Side-chain changes in a minibinder for a bacterial phosphorylmutase

The target was carboxyvinyl-carboxyphosphonate phosphorylmutase from Liquorilactobacillus vini: MELSGEIAVAANAVEIRQAVQQNVAAIFISGRLLANRLIGQDDEGLLSLSEYAHFFRNMCLTTNVPLIADGQAGFGNPLNTYETAQELIRSGANYLVLNDQKYPSHSQIPNSPEDLVEFLGKIKACQDSLQATDCQIILKFDGIAIYGLNGLKKRFKLAQKLGIKNLLVSTLVKNSCSNYQIKCFLKLDFVSKMISR

The starting design, and first parent sequence, was an 83-residue minibinder: SEDEEDLKEMKIMMKFLKEELKELEENGAFDPELSKELQELYKEFKKNPGDEEIQEKVFDLFLEVLLLVQKQKQKKKSFFLSQ

Predicted complex (target, then binder):
Amino acid sequence: MELSGEIAVAANAVEIRQAVQQNVAAIFISGRLLANRLIGQDDEGLLSLSEYAHFFRNMCLTTNVPLIADGQAGFGNPLNTYETAQELIRSGANYLVLNDQKYPSHSQIPNSPEDLVEFLGKIKACQDSLQATDCQIILKFDGIAIYGLNGLKKRFKLAQKLGIKNLLVSTLVKNSCSNYQIKCFLKLDFVSKMISR
Amino acid sequence: SEDEEDLKEMKIMMKFLKEELKELEENGAFDPELSKELQELYKEFKKNPGDEEIQEKVFDLFLEVLLLVQKQKQKKKSFFLSQ
């Protein structure tokens, strides 16, 4: 199933109910926002996989709108990423975000980009874990300030080579309704046209 | 159609550009040449939104502004942690 349309962000059932009323295509369950709601801190790295998956499952039970799980930095190495994908699929994920930070990924401290070979290993482990399912991977590139546009374009080409369809290159922005919104959800087909020359 | 999907992506990028450049101005990270470039490109895009050269220019500006936004956020995080 391809994502077409607006993507909302939520971290609890009330926010999901509000997002559903806006006829969105999917809802991203942000680890950053969940940490904020649970412990008052905007730091996804403070959540364990078990904590995140528990609340993700509860939110899946409240709606039929596709939910995007926040796999963060895979909660460890490639083996941990494999298990993360399994847990989030079992919890009801239709899409899974994997970011390119070293684990633990953080929102309140400077991002540390994962070594690209290690990141490739995480992506492949995630793909293997999802192989028999309809769940799709979304790659989130968090290190643009560190590796620059050349590094970002290299990551676009990596995603293209791996058959990834969806990218997330922006942060959450609070709107006037006290809700958060994804600014830059990109389709790789479009990005590929722009970078191919 | 693909043309309609491309235009949808372009409109999202143009909205991003307008909002982020305004926010950069408010945060003291203003670049008047980028703002002027956006205004000129927006006029060209409205006249011929399907033009591939114009779309590539919009995408290039989008990446440049994205980098500036991310660098600004990195500075705020580093300043906070160094306190």

The binder met the target with two helices. Helix 1 lay along target residues K183, C184, K187, F190 and K193. Helix 3 crossed a hydrophobic surface that included I144, L149, V169, L186, V191, M194 and I195, then reached the target loop around I109. All structures and binding outcomes described here were predicted by computation, and none was measured in an experiment.

The first candidate, E23W, probably made no difference to binding. Binder E23, on helix 1, had only grazed target K183, and the tryptophan found no lasting partner. Its large ring apparently had little to offer without a surface to rest on, and the parent sequence was kept.

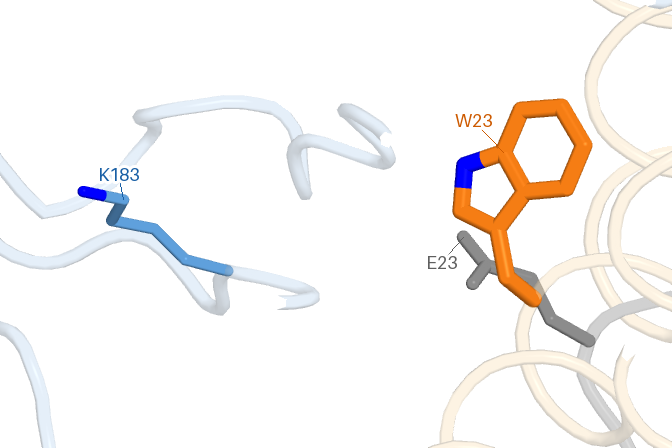
E23W is shown near target K183, with the old side chain in gray, the new one in orange and the target in blue. Each close-up shows one of several predicted models, with close polar atoms joined by dashes; the discussion ignores those that don't recur across predictions.

The F16Y change was predicted to be neutral for binding. Either ring at this helix 1 position rested against target K183 and C184, so the added hydroxyl seemed tolerated but unhelpful. It was not retained.

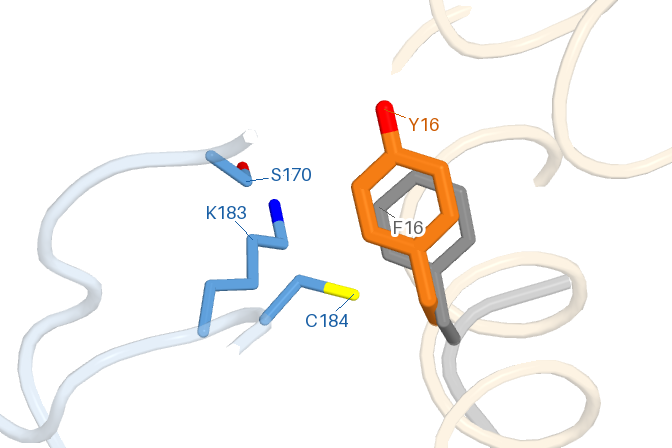
F16Y is shown with target S170, K183 and C184.

With F59Y, F62Y and E64A together on helix 3, modelled binding moved sharply downward from the parent sequence. Binder F59 had nestled against target V191, M194 and I195, and F62 against V169, C184 and L186, whereas E64 only skimmed L149. The candidate could not be placed reliably on the target. Burying two hydroxyls on a nonpolar surface may have been costly, although no mutation could be blamed individually.

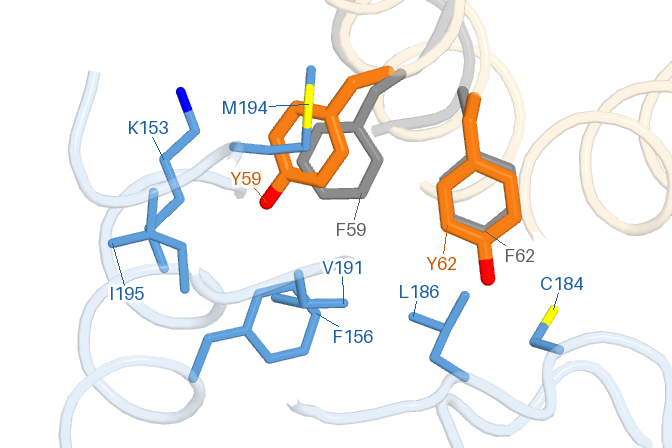
F59Y and F62Y are shown with target C184, L186, V191, M194 and I195.

The next candidate carried F62V, and its predicted affinity worsened. Where the ring had spanned target V169, C184 and L186, valine scarcely reached C184, and neighboring binder F59 lost target I195. Since valine is also hydrophobic, the result suggested that size mattered here.

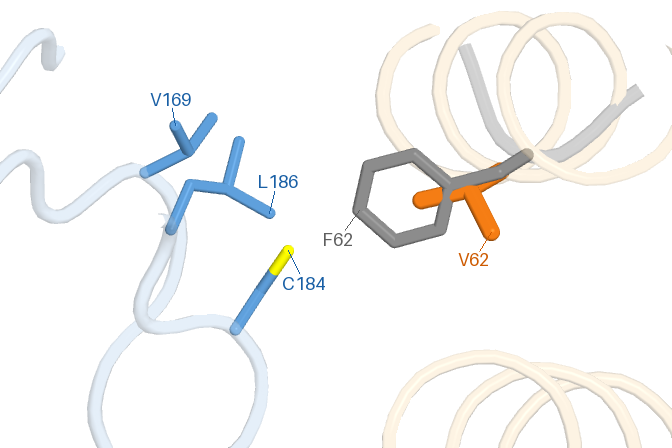
F62V is shown with target V169, C184 and L186.

Against the parent sequence, F59Y, L63F and K77R were predicted to lose heavily on binding. Binder L63 had touched target L149, while K77 had lain against I109 and hydrogen-bonded to the S107 backbone. No dependable arrangement emerged for the new complex. Larger side chains at 59 and 63 may have crowded the hydrophobic face, but their effects were not separated from that of K77R.

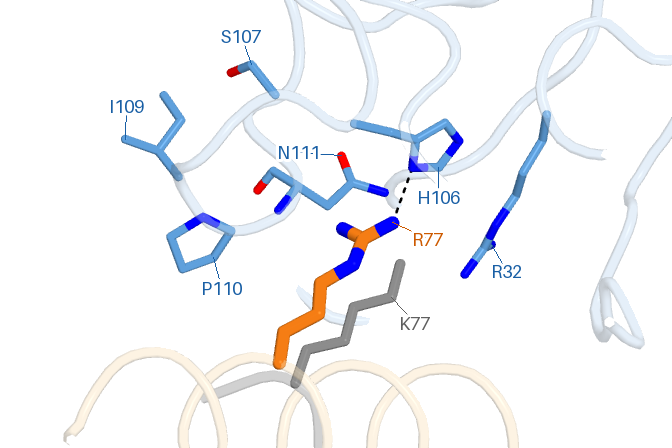
K77R is shown with target S107, I109, P110 and N111.

E20G, F59H and L63N greatly weakened computed binding. Glycine removed the salt bridge from binder E20 to target K183, while the other mutations put polar groups where helix 3 had met L149, V191, M194 and I195. The binder's position became uncertain, plausibly because it had given up both a charge pair and nonpolar surface.

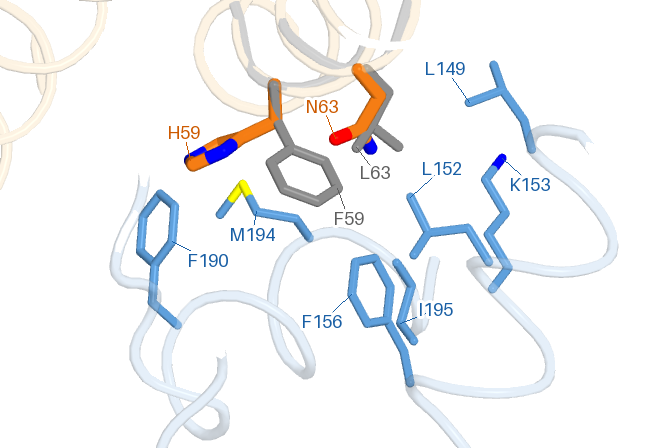
F59H and L63N are overlaid on the parent pose beside target L149, F156, M194 and I195.

Q55N probably had no effect on modelled binding. The shorter amide on helix 3 still lay against target M194, suggesting that glutamine's extra reach was unnecessary. The parent sequence stayed in place.

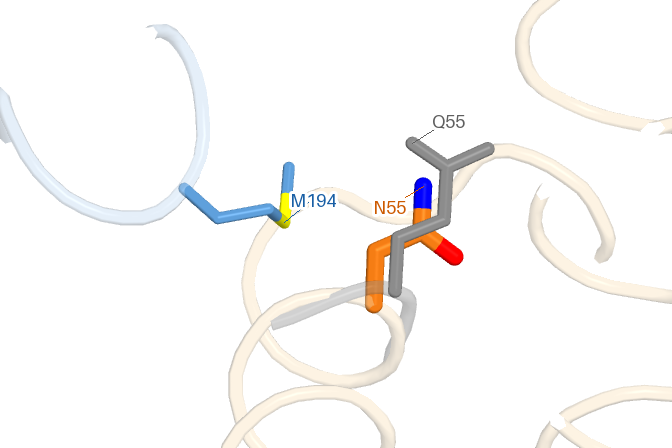
Q55N is shown with target M194.

The combination of D6P, F59E and F62Q hurt predicted binding severely. Binder D6 had touched target F190 and formed a salt bridge with K193, and the two phenylalanines had covered hydrophobic residues. The new contacts could not be established. Proline can disrupt a helix, and glutamate and glutamine are costly to remove from water, so any of the three could have contributed.

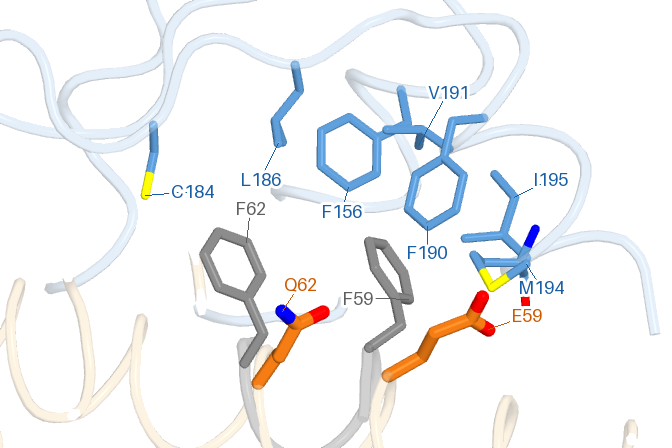
F59E and F62Q are overlaid on the parent pose beside target C184, L186, V191, M194 and I195.

After Q74G, binding moved downward in the model. Binder Q74 had rested on target P110 and A145, whereas glycine held no stable contact, and binder L81 also lost P110. The missing side chain and glycine's flexibility may both have loosened this end of helix 3.

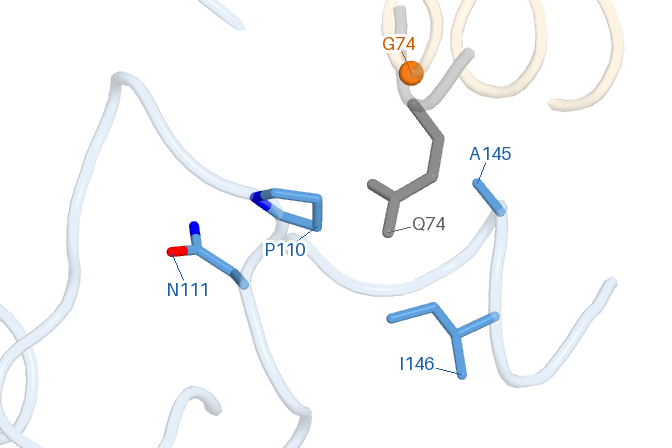
Q74G is shown with target P110, N111, A145 and I146.

Another candidate combined F16H, L63Q and Q70Y, and its expected affinity fell steeply. In the parent, binder F16 had met target K183 and C184, L63 had met L149, and Q70 had met I144. With no trustworthy structure for the candidate, added polarity at 16 and 63 and added bulk at 70 all remained possible causes.

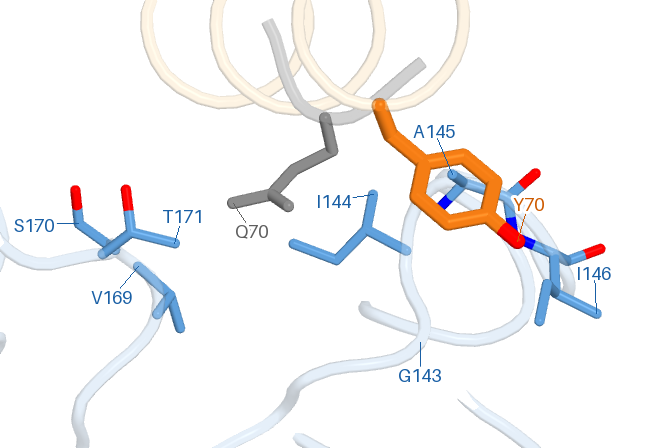
Q70Y is overlaid on the parent pose beside target I144, A145, V169 and T171.

Compared with the parent sequence, F16L, F59D and K71G lost by a wide margin in predicted binding. These mutations removed the ring beside target C184, placed a charge where F59 had met V191, M194 and I195, and deleted the side chain touching A145. The model found no convincing fit. Aspartate facing a nonpolar patch was a plausible cause, though it was not tested alone.

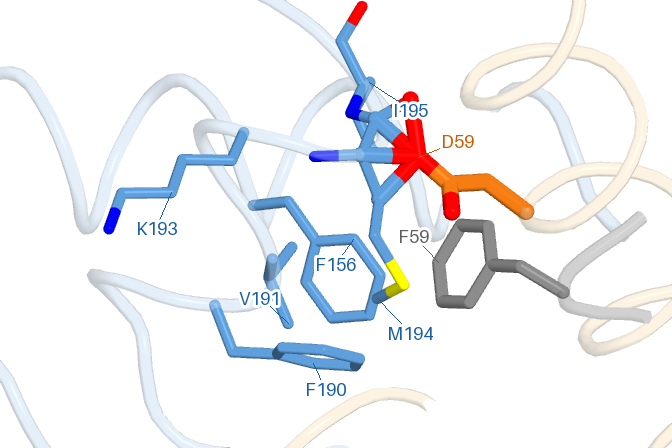
F59D is shown with target F156, V191, M194 and I195.

E2K left computed binding essentially unchanged. Binder E2 had formed a salt bridge with target K193, and lysine brought two positive charges together instead. The contacts did not explain this tolerance, although charge pairs at a helix tip are often screened by water. The starting design remained the parent.

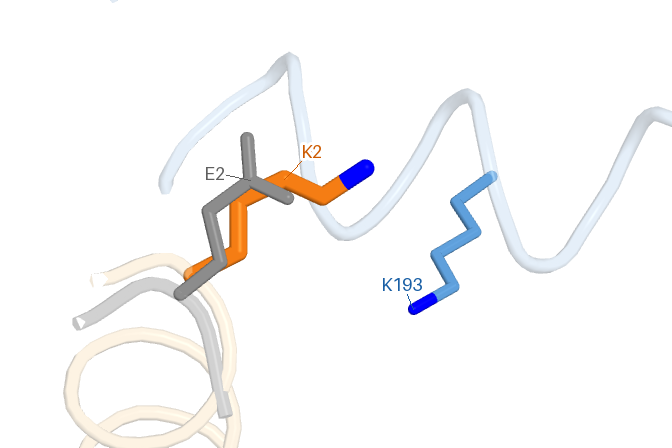
Binder mutation E2K is shown with target K193.

E9Q probably improved binding, according to the model. Binder E9 had lain against target K187 and F190. Glutamine kept those contacts, added L186, and hydrogen-bonded to the backbone of F185 and K187. Unlike a carboxylate, an amide can donate hydrogen bonds, which may have suited this stretch of backbone. Elsewhere, binder E5, K8 and E56 gained contacts with target K187, S4 and R197, respectively. This candidate became the parent sequence.

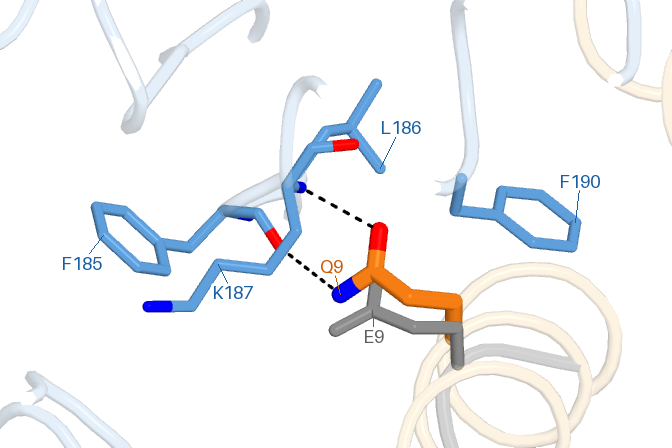
E9Q is shown with target F185, L186, K187 and F190.

The combined E5N, Q9N and E20R change hurt predicted binding. Binder N5 lost target K187, and N9 kept only F190, without the backbone hydrogen bonds. R20 exchanged the K183 salt bridge for glancing contacts with target S170, L172 and V173. Asparagine may have been too short at position 9, but the three losses could not be weighed separately.

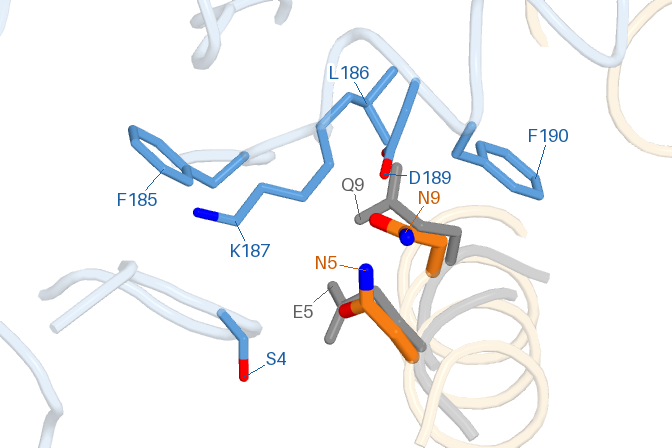
Q9N and E5N are shown with target S4, F185, L186, K187 and F190.

After E20Y, modelled binding moved neither up nor down appreciably. Tyrosine gave up the salt bridge to target K183 and merely brushed S170, T171 and C184. That bridge therefore seemed dispensable, and its loss alone was unlikely to explain the preceding result. The parent sequence kept E20.

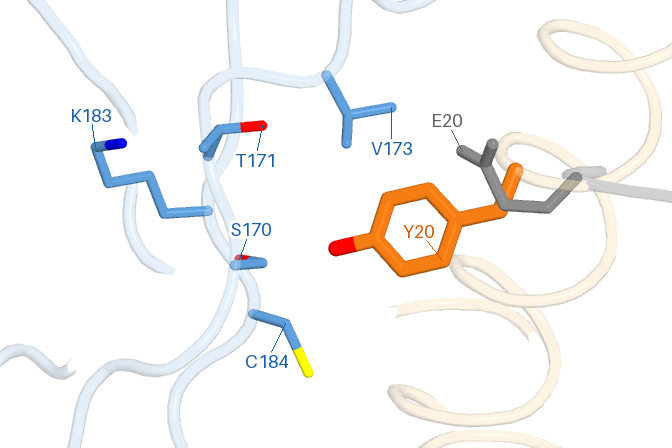
E20Y is shown with target S170, T171, K183 and C184.

M13L, E23I and K77R were introduced together, and predicted affinity improved. Binder L13 touched target L186 as well as the F190 that methionine had reached. I23 settled against L172 and V173, where glutamate had lacked a steady partner. R77, however, lost lysine's backbone hydrogen bond to S107 and its contact with I109, and only grazed S107 and N111. Binder K15 also gained a salt bridge with target E6, while Q9 lost its bond to F185.

The added aliphatic contacts may have outweighed these losses, though no mutation was isolated. Tryptophan at 23 had not helped the earlier parent, hinting that shape or context mattered beyond hydrophobicity. All three mutations joined E9Q in the parent sequence.

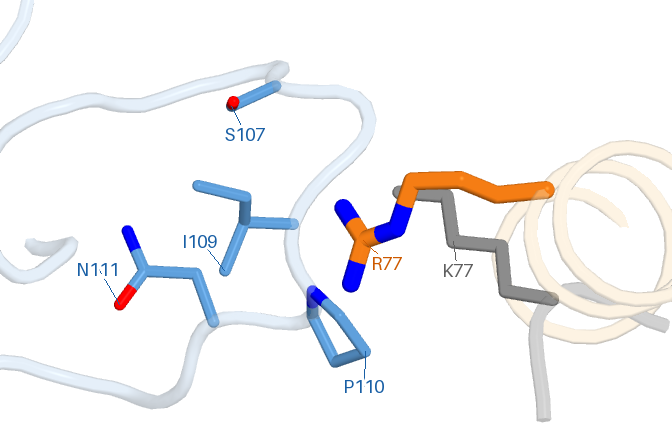
K77R is shown with target S107, I109, P110 and N111.

Against this parent, L13F, E19Q and L63N were expected to lose substantially on binding. Binder F13 still met target L186 and F190, and N63 still met L149. Q19 removed a negative charge near target E6 but lost V173 and hardly reached I182. The whole binder shifted, separating its D6 from target F190 and its F59 from V191. Extra bulk at 13 or polarity at 63 could have caused the displacement, and the candidate was set aside.

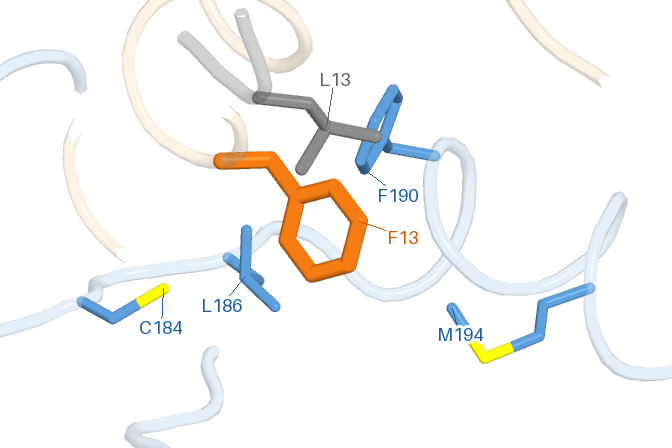
L13F is shown with target C184, L186, F190 and M194.

The best design overall carried E9Q, M13L, E23I and K77R, and was predicted to bind far better than the start: SEDEEDLKQMKILMKFLKEELKILEENGAFDPELSKELQELYKEFKKNPGDEEIQEKVFDLFLEVLLLVQKQKQKKRSFFLSQ

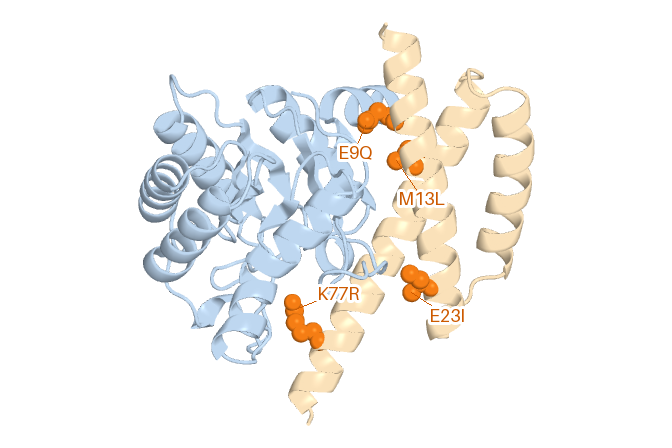
The final complex is shown with the target in pale blue, the binder in pale orange, and the E9Q, M13L, E23I and K77R side chains as orange spheres.

For this target, the predictions favored a hydrophobic face on binder helix 3, with F59 against target V191, M194 and I195, a large ring at 62 against L186, and leucines at 63, 66 and 67 covering I144, L149 and V169. On helix 1, they favored glutamine at 9 for hydrogen bonding to the target backbone. They also favored leucine at 13 beside target L186 and F190 and isoleucine at 23 beside L172 and V173, although only as a set with R77. The salt bridges from binder positions 2 and 20 appeared less important.

The predictions argued against a small side chain at 62 and against glycine at 74. Polar or charged replacements at 59 and 63 also looked best avoided. Every candidate altered at either position fared much worse, including one with phenylalanine at 63, although each carried other mutations too.